# Reshaping an antibody against a Subtercola boreus transposase

A tyrosine on a strand of the target offered both its ring and its backbone to an antibody, right beside a loop rich in acidic residues. That target was a transposase from Subtercola boreus, possibly just one domain of it, and the binder was an antibody Fv. All structures and binding changes here were computed predictions, not laboratory observations.

Target sequence: MVGEPETLSAFELDLDNELITYDPKPKKARAWVRYGGRPMKVNVYVLAFTADAVRIRWVNREKNRQEAWVWRPAVENAPWVEL

Starting antibody: VH: QVQLQQSGSEMARPGASVKLPCKASGDLLIYRYFHWVKQRHGHGPEWIGNINTRRDYTNYAEKFKNKVTLTVDRSSRTVYMHLSRLTSEDSAVYYCTRSENQTRLKYWGQGTSLTVSS VL: DILMTQTPLSLPVSLGDQASISCRSSQNLLDYDGQNYLEWYLQRPGQSPKLLIYKASNRESGVPDRFSGSGSGTDFTLKISRVEAEDLGIYYCFQSLFLPRTFGGGTKLEIK

A model of the two together, with the target as the first chain:
Amino acid sequence: MVGEPETLSAFELDLDNELITYDPKPKKARAWVRYGGRPMKVNVYVLAFTADAVRIRWVNREKNRQEAWVWRPAVENAPWVEL
Amino acid sequence: QVQLQQSGSEMARPGASVKLPCKASGDLLIYRYFHWVKQRHGHGPEWIGNINTRRDYTNYAEKFKNKVTLTVDRSSRTVYMHLSRLTSEDSAVYYCTRSENQTRLKYWGQGTSLTVSS
Amino acid sequence: DILMTQTPLSLPVSLGDQASISCRSSQNLLDYDGQNYLEWYLQRPGQSPKLLIYKASNRESGVPDRFSGSGSGTDFTLKISRVEAEDLGIYYCFQSLFLPRTFGGGTKLEIK
């Protein structure tokens, strides 16, 4: 059973003072995500960003769409890795 | 009551650089997005980019990425737009504007008219 | 870049007329929060742009109720129920969702 990925909260994103900006052509990257505290690196699309954070989208091993907000350092400009 | 104070007119020669100020009053500069807009005479406005003054985080339209640098001096509550390698194409009015806590551009400076001529 | 297409380019009116201005976005401006990130600005000659409408349909404080915005997704409309002299100028739509943020080409509201 796959749990939900950890995502930054609205408070952590500081949405009262931040602007979310979308990339009209989401870019491929690799990113660290967490499931119940367990880190793993996944192939992602970078959808949106603030000054400190990035919204990413990926597909898990069960082919379900996942999304999360992560801090910018979690995202690496690296080519996708095959399953 | 937010006022954005810009210089009225600037003159420059081709190849030079200029630094356009936008001084904010009435509000703390921290935790705010300031945007810059170019408008050539007889044309519509064009969004250049923005700066988050808490982190000095910037976003630029691709066409301005190698022309424009945005900075902030917190001690003077001033945002600056640096334009480099000026040409006659850079002759325009440049507005600074601050977004409200939503994405809307509510507060506008009066604009700086930049003329680039030999 | 997101293309914002306004029609008409010029809109001649008599004072008291109804006016309608259209804006079409090349991409959907409706975000996950259910809001359309589309704004309308008026620029009078020699002045900075002035915000009229935000999130497609919300009037900014101090804007007369003769201004109304509508639409969703890619198609948006600004209506002025009874044009007054102070309403003359150039109207711009603006998308505030995507990088870069982009203005429409403008619609000049002018006297016949």

HC and LC mark the antibody's heavy and light chains, each numbered sequentially, and residues without a prefix belong to the target. At the start, LC L97 and LC L99 made backbone hydrogen bonds with that tyrosine, Y22, while the heavy chain faced E18, L19 and the loop from T50 to D52.

## HC R32G and HC Y33M

The short version for HC R32G with HC Y33M: likely far worse binding than the starting design. In CDR-H1, HC Y33 had hydrogen-bonded to E18 and rested against E18 and L19, while HC R32 only grazed N17. The mutant could not be placed reliably. Losing the tyrosine was a plausible cause, though glycine may also have loosened the loop.

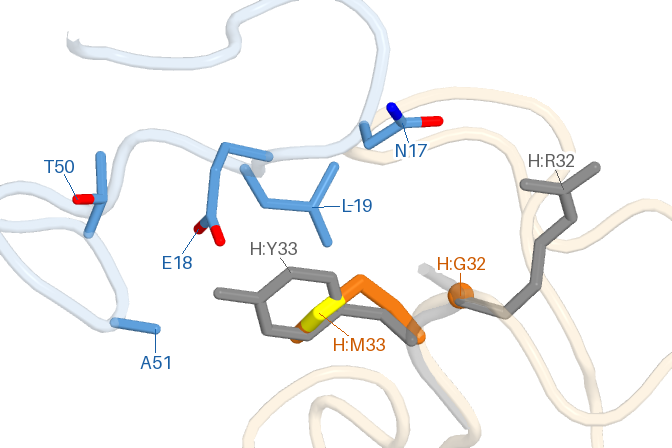
HC Y33M and HC R32G overlaid on the earlier pose, with old side chains gray, new ones orange, and target residues including N17, E18 and L19 blue. Here and below, any dashes link polar atoms that lie close in one sampled model; the text counts only contacts that most of the models share.

## LC R101L

With LC R101L, binding was likely to be far poorer. This CDR-L3 arginine had donated a hydrogen bond to T21, something a leucine side chain cannot do, and no dependable binding arrangement emerged without it.

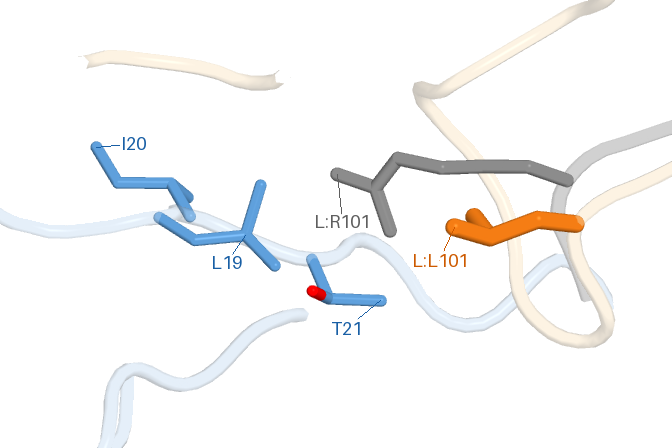
LC R101L beside target L19, I20 and T21.

## HC S99E and LC F98P

For the mutant with HC S99E and LC F98P, predicted affinity declined steeply, and its position on the target was uncertain. LC F98 had lain against Y22 and P24, and HC S99 had just brushed L19. Proline removed an aromatic surface, and glutamate brought negative charge toward an acidic loop, so either could have hurt. The starting design remained the running best.

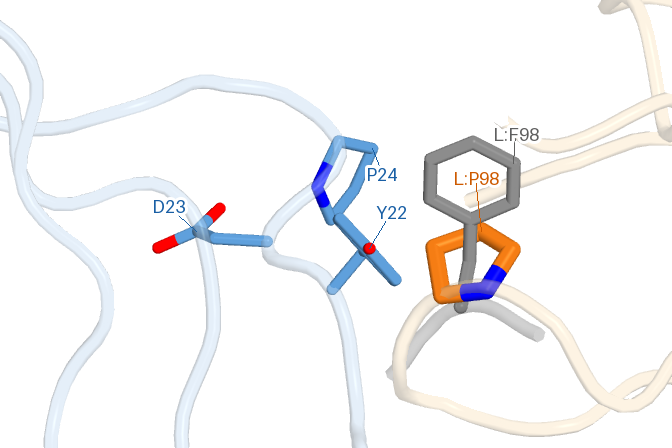
LC F98P overlaid on the earlier pose, near target Y22, D23 and P24.

## HC N101R and LC Y32F

HC N101R with LC Y32F seemed to enhance modelled affinity, and both were carried forward. In CDR-H3, an asparagine with no lasting contact became an arginine that formed a salt bridge with D16, and nearby HC T103 settled against L19. LC F32 leaned on R55 as the tyrosine had. Charge pairing was an attractive explanation, but neither substitution was tested alone.

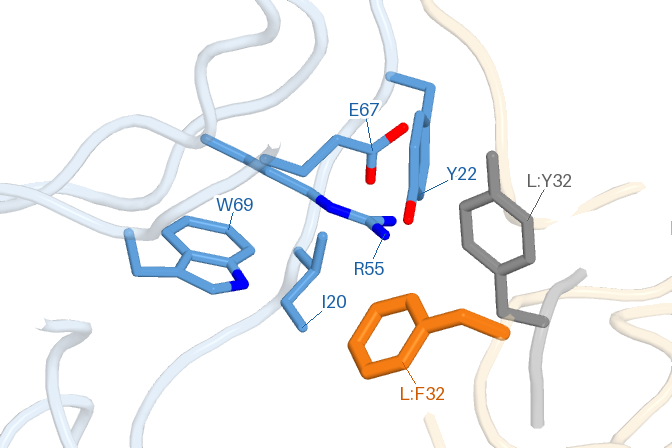
LC Y32F among target I20, Y22, R55 and W69.

## HC R55K and HC Y57F

The binder bearing HC R55K and HC Y57F outperformed the running best in the predictions and replaced it. In CDR-H2, lysine kept the salt bridge to D52 and added one to E18. Phenylalanine gave up a hydrogen bond to R72 but stayed against T50, A51 and R72, and now reached F49. HC N59 also met F49, and LC R101 gained a hydrogen bond to the I20 backbone. Together, these gains may have outweighed the lost bond.

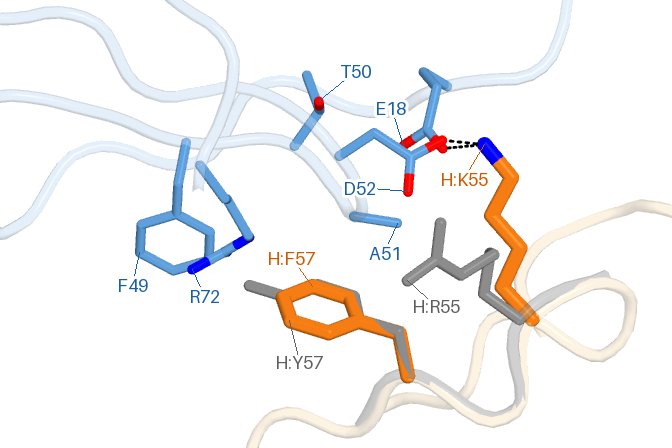
HC Y57F and HC R55K with target E18, F49, D52 and R72.

## HC K55Y and HC R101L

Our model estimated that HC K55Y with HC R101L greatly diminished binding. The tyrosine offered a hydrogen bond to D52 in place of salt bridges to E18 and D52. The leucine still touched D16 but could not complement its charge. Stripping positive charge from this acidic interface probably hurt, though each substitution's share was unknown.

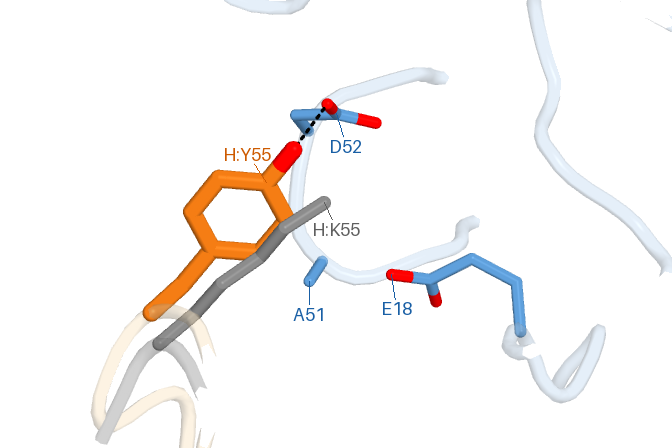
HC K55Y facing target E18, A51 and D52.

## LC L97F

The short version for LC L97F: likely little change in binding, so leucine stayed. Phenylalanine preserved both the packing and the backbone hydrogen bond with Y22, although LC F32 lost touch with I20. A bond made through the main chain may explain why either side chain served.

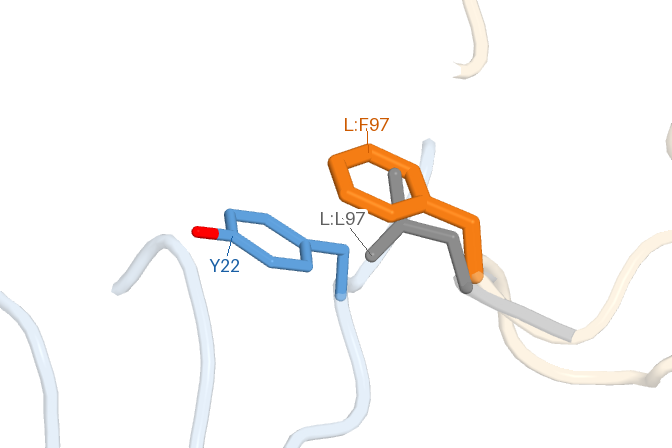
LC L97F next to target Y22.

## LC F98L and LC L99I

Once LC F98L and LC L99I were made, binding was likely to be much poorer. The original CDR-L3 pair had covered Y22 and P24 and bonded to the Y22 backbone, whereas the mutant yielded no trustworthy complex. Both substitutions looked mild, but one removed a flat ring and the other put a branch beside a hydrogen-bonded backbone. Either might have spoiled the fit.

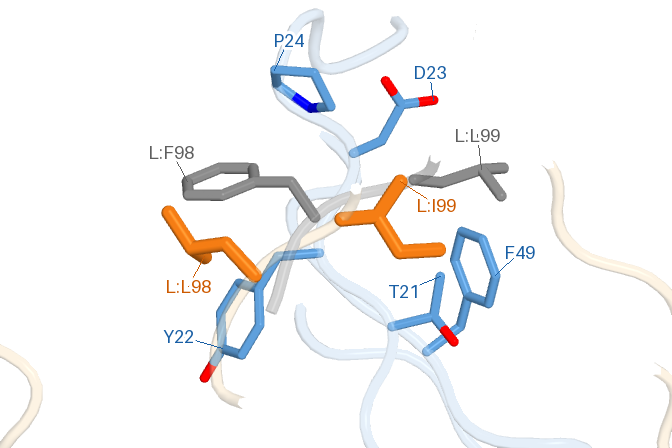
LC L99I and LC F98L near target T21, Y22, P24 and F49.

## LC L99F

For the LC L99F mutant, computed affinity declined sharply. The backbone bond to Y22 survived and the ring gained contact with T21, but LC R101 lost its bond to the I20 backbone. The extra bulk may have disturbed that neighbouring arginine.

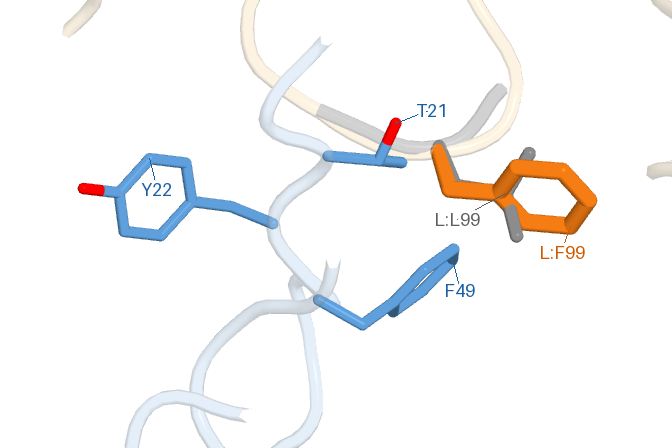
LC L99F with target T21, Y22 and F49.

## HC S99K

HC S99K seemed to enhance predicted affinity and joined the running best. Where serine had scarcely reached L19, lysine lay against it and hydrogen-bonded to the D16 backbone. HC R54 also gained a salt bridge to D52. Lysine probably suited this CDR-H3 position because it offered a hydrocarbon stem to the leucine and a positive tip to the acidic loop.

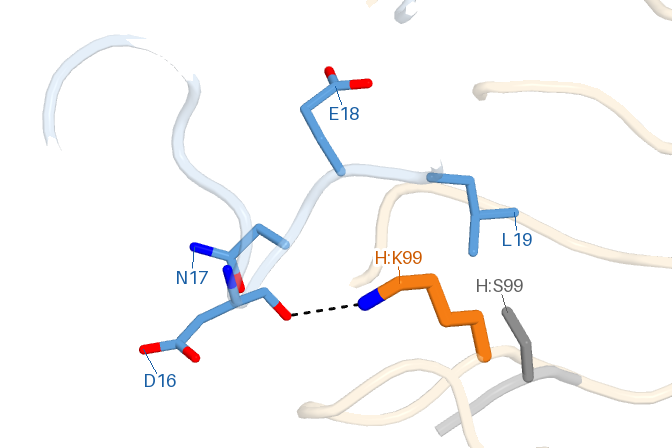
HC S99K beside target D16, N17, E18 and L19.

## HC R54W and LC D31S

The binder bearing HC R54W and LC D31S was predicted to outperform the running best, and both substitutions were kept. Tryptophan made no steady contact where arginine had formed salt bridges with E18 and D52. Serine only skimmed Y22, whereas aspartate had hydrogen-bonded to it and paired with R55. Elsewhere, LC R101 gained packing against T21, and HC R101 lost its salt bridge to D16. These changes, mostly losses, did not explain the improvement.

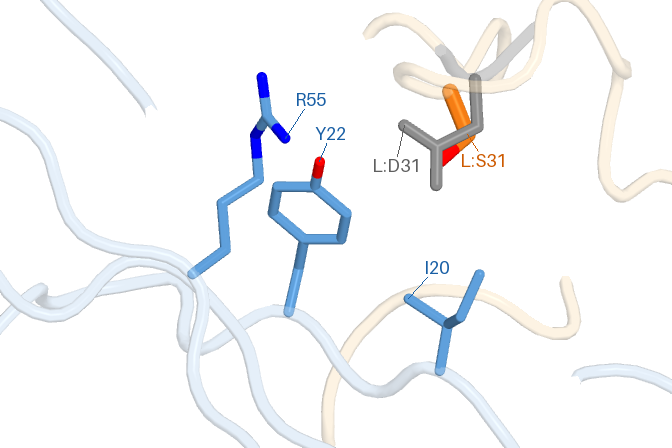
LC D31S near target I20, Y22 and R55.

## HC Y33F

Our model estimated that HC Y33F severely diminished binding, and it found no convincing placement for the mutant. Only a hydroxyl had been removed, which suggested that the hydrogen bond to E18 mattered and that a ring against E18 and L19 was not enough.

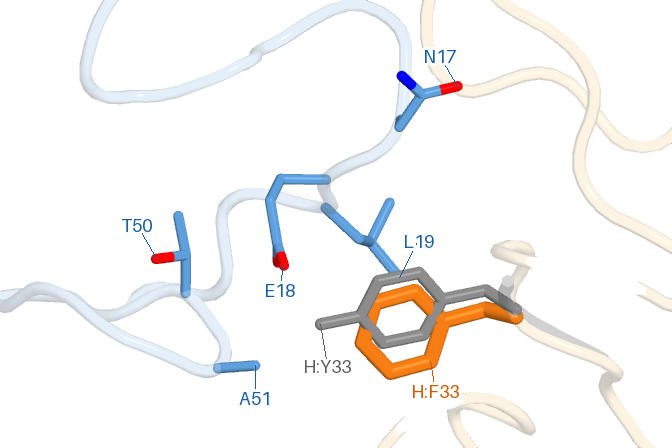
HC Y33F overlaid on the earlier pose, near target E18, L19 and A51.

## HC H35F and LC D33L

The short version for HC H35F with LC D33L: likely about the same binding, and neither was retained. Two marginal residues became hydrophobic contacts, HC F35 with L19 and LC L33 with L15. LC F32 gained a backbone hydrogen bond with Y22, but HC K99 lost its bond to the D16 backbone. Gains and losses may have cancelled.

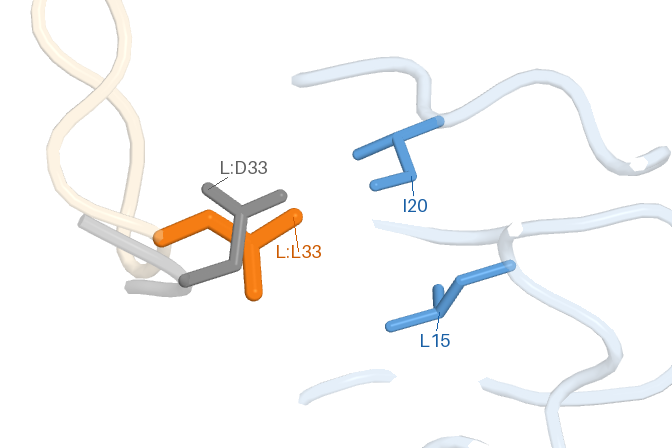
LC D33L with target L15 and I20.

## HC Y33E and HC R101H

With HC Y33E and HC R101H, binding was likely to be poorer. Glutamate still touched L19 but lost E18, whose charge it would tend to repel. Histidine only brushed D16 and N17, where arginine had hydrogen-bonded to N17. HC K99 traded bonds to the D16 and E18 backbones for one to the N17 backbone, and HC F57 lost T50. New packing on L19 from HC H35 and HC N50 apparently did not compensate.

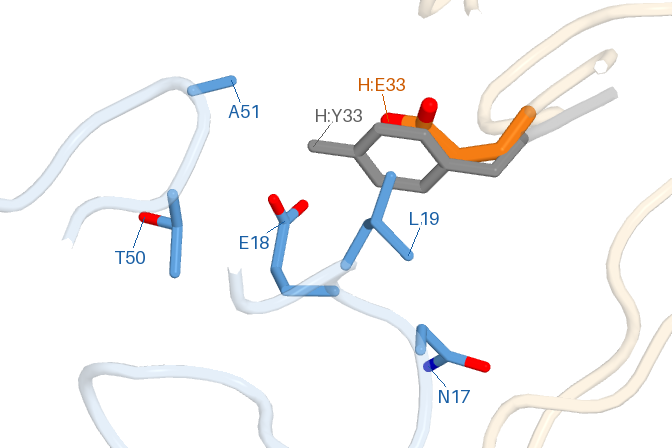
HC Y33E beside target N17, E18 and L19.

## HC R32S and HC R104G

For the mutant with HC R32S and HC R104G, expected affinity fell a long way. HC R32 had by now formed a salt bridge with D14 and rested on N17, and serine did neither. The antibody shifted, and HC K99 lost its bonds to the D16 and E18 backbones. HC position 104 had no stable contact before or after, but glycine there could have mattered through lost charge or added flexibility.

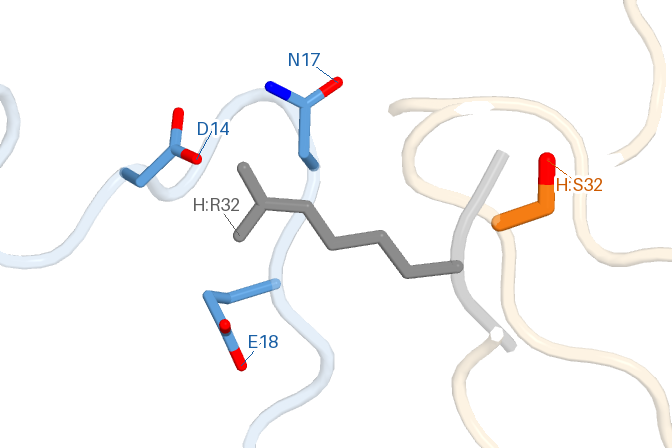
HC R32S near target D14, N17 and E18.

## LC R101T

LC R101T seemed to diminish modelled affinity. Arginine had stretched across L19 and T21, hydrogen-bonding to T21 and the I20 backbone. Threonine held none of these contacts, probably because it was too short. Taken with the earlier leucine, this suggested a need for both reach and hydrogen-bond donors.

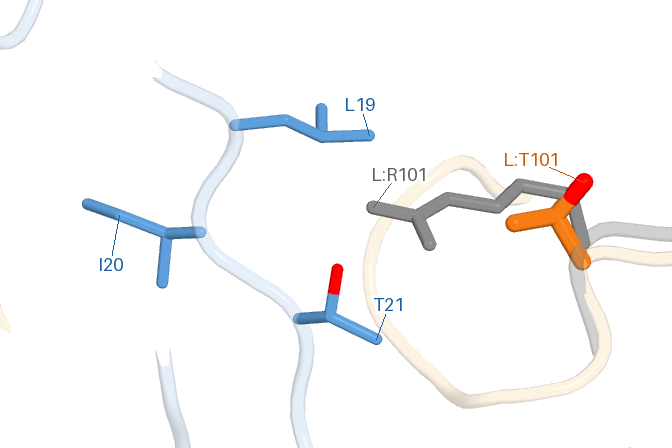
LC R101T facing target L19, I20 and T21.

## What the predictions favored

The overall best design carried HC R54W, HC R55K, HC Y57F, HC S99K, HC N101R, LC D31S and LC Y32F, and was predicted to bind far better than the start, with a confidently modelled interface.

Final antibody: VH: QVQLQQSGSEMARPGASVKLPCKASGDLLIYRYFHWVKQRHGHGPEWIGNINTWKDFTNYAEKFKNKVTLTVDRSSRTVYMHLSRLTSEDSAVYYCTRKERQTRLKYWGQGTSLTVSS VL: DILMTQTPLSLPVSLGDQASISCRSSQNLLSFDGQNYLEWYLQRPGQSPKLLIYKASNRESGVPDRFSGSGSGTDFTLKISRVEAEDLGIYYCFQSLFLPRTFGGGTKLEIK

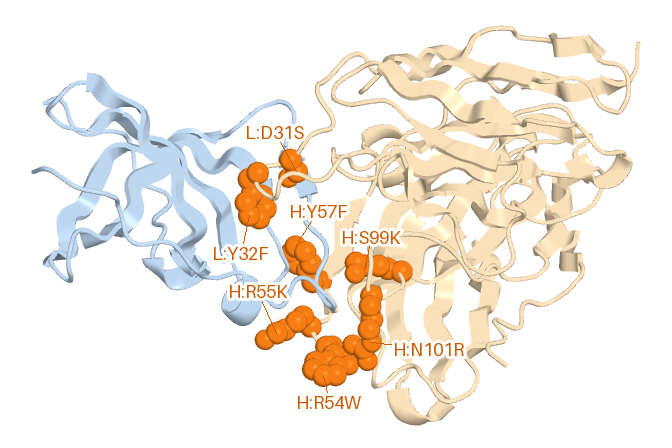
The whole final complex, with the target pale blue, the antibody pale orange, and side chains that differ from the start as orange spheres.

Along the target's acidic loops, the predictions favored long, positive side chains: HC R32 at D14, HC K55 at D52, HC K99 at the D16 and E18 backbones, and HC R101 at N17. Of these, only HC K99 was tested alone, and the loss of HC R54 showed that not every salt bridge was needed. The clearest preferences were for tyrosine at HC 33, bonding to E18, and arginine at LC 101, bonding to I20 and T21.

Around those polar contacts, the favored design placed aromatic rings: HC F57 at F49, LC F32 at I20, R55 and W69, and LC F98 at Y22 and P24. Of the two positions holding the Y22 backbone, LC 97 accepted leucine or phenylalanine, while LC 99 did best as leucine. The predictions argued against adding bulk at LC 99, removing the HC Y33 hydroxyl, shortening LC R101 and, less certainly, bringing new negative charge toward the acidic loops.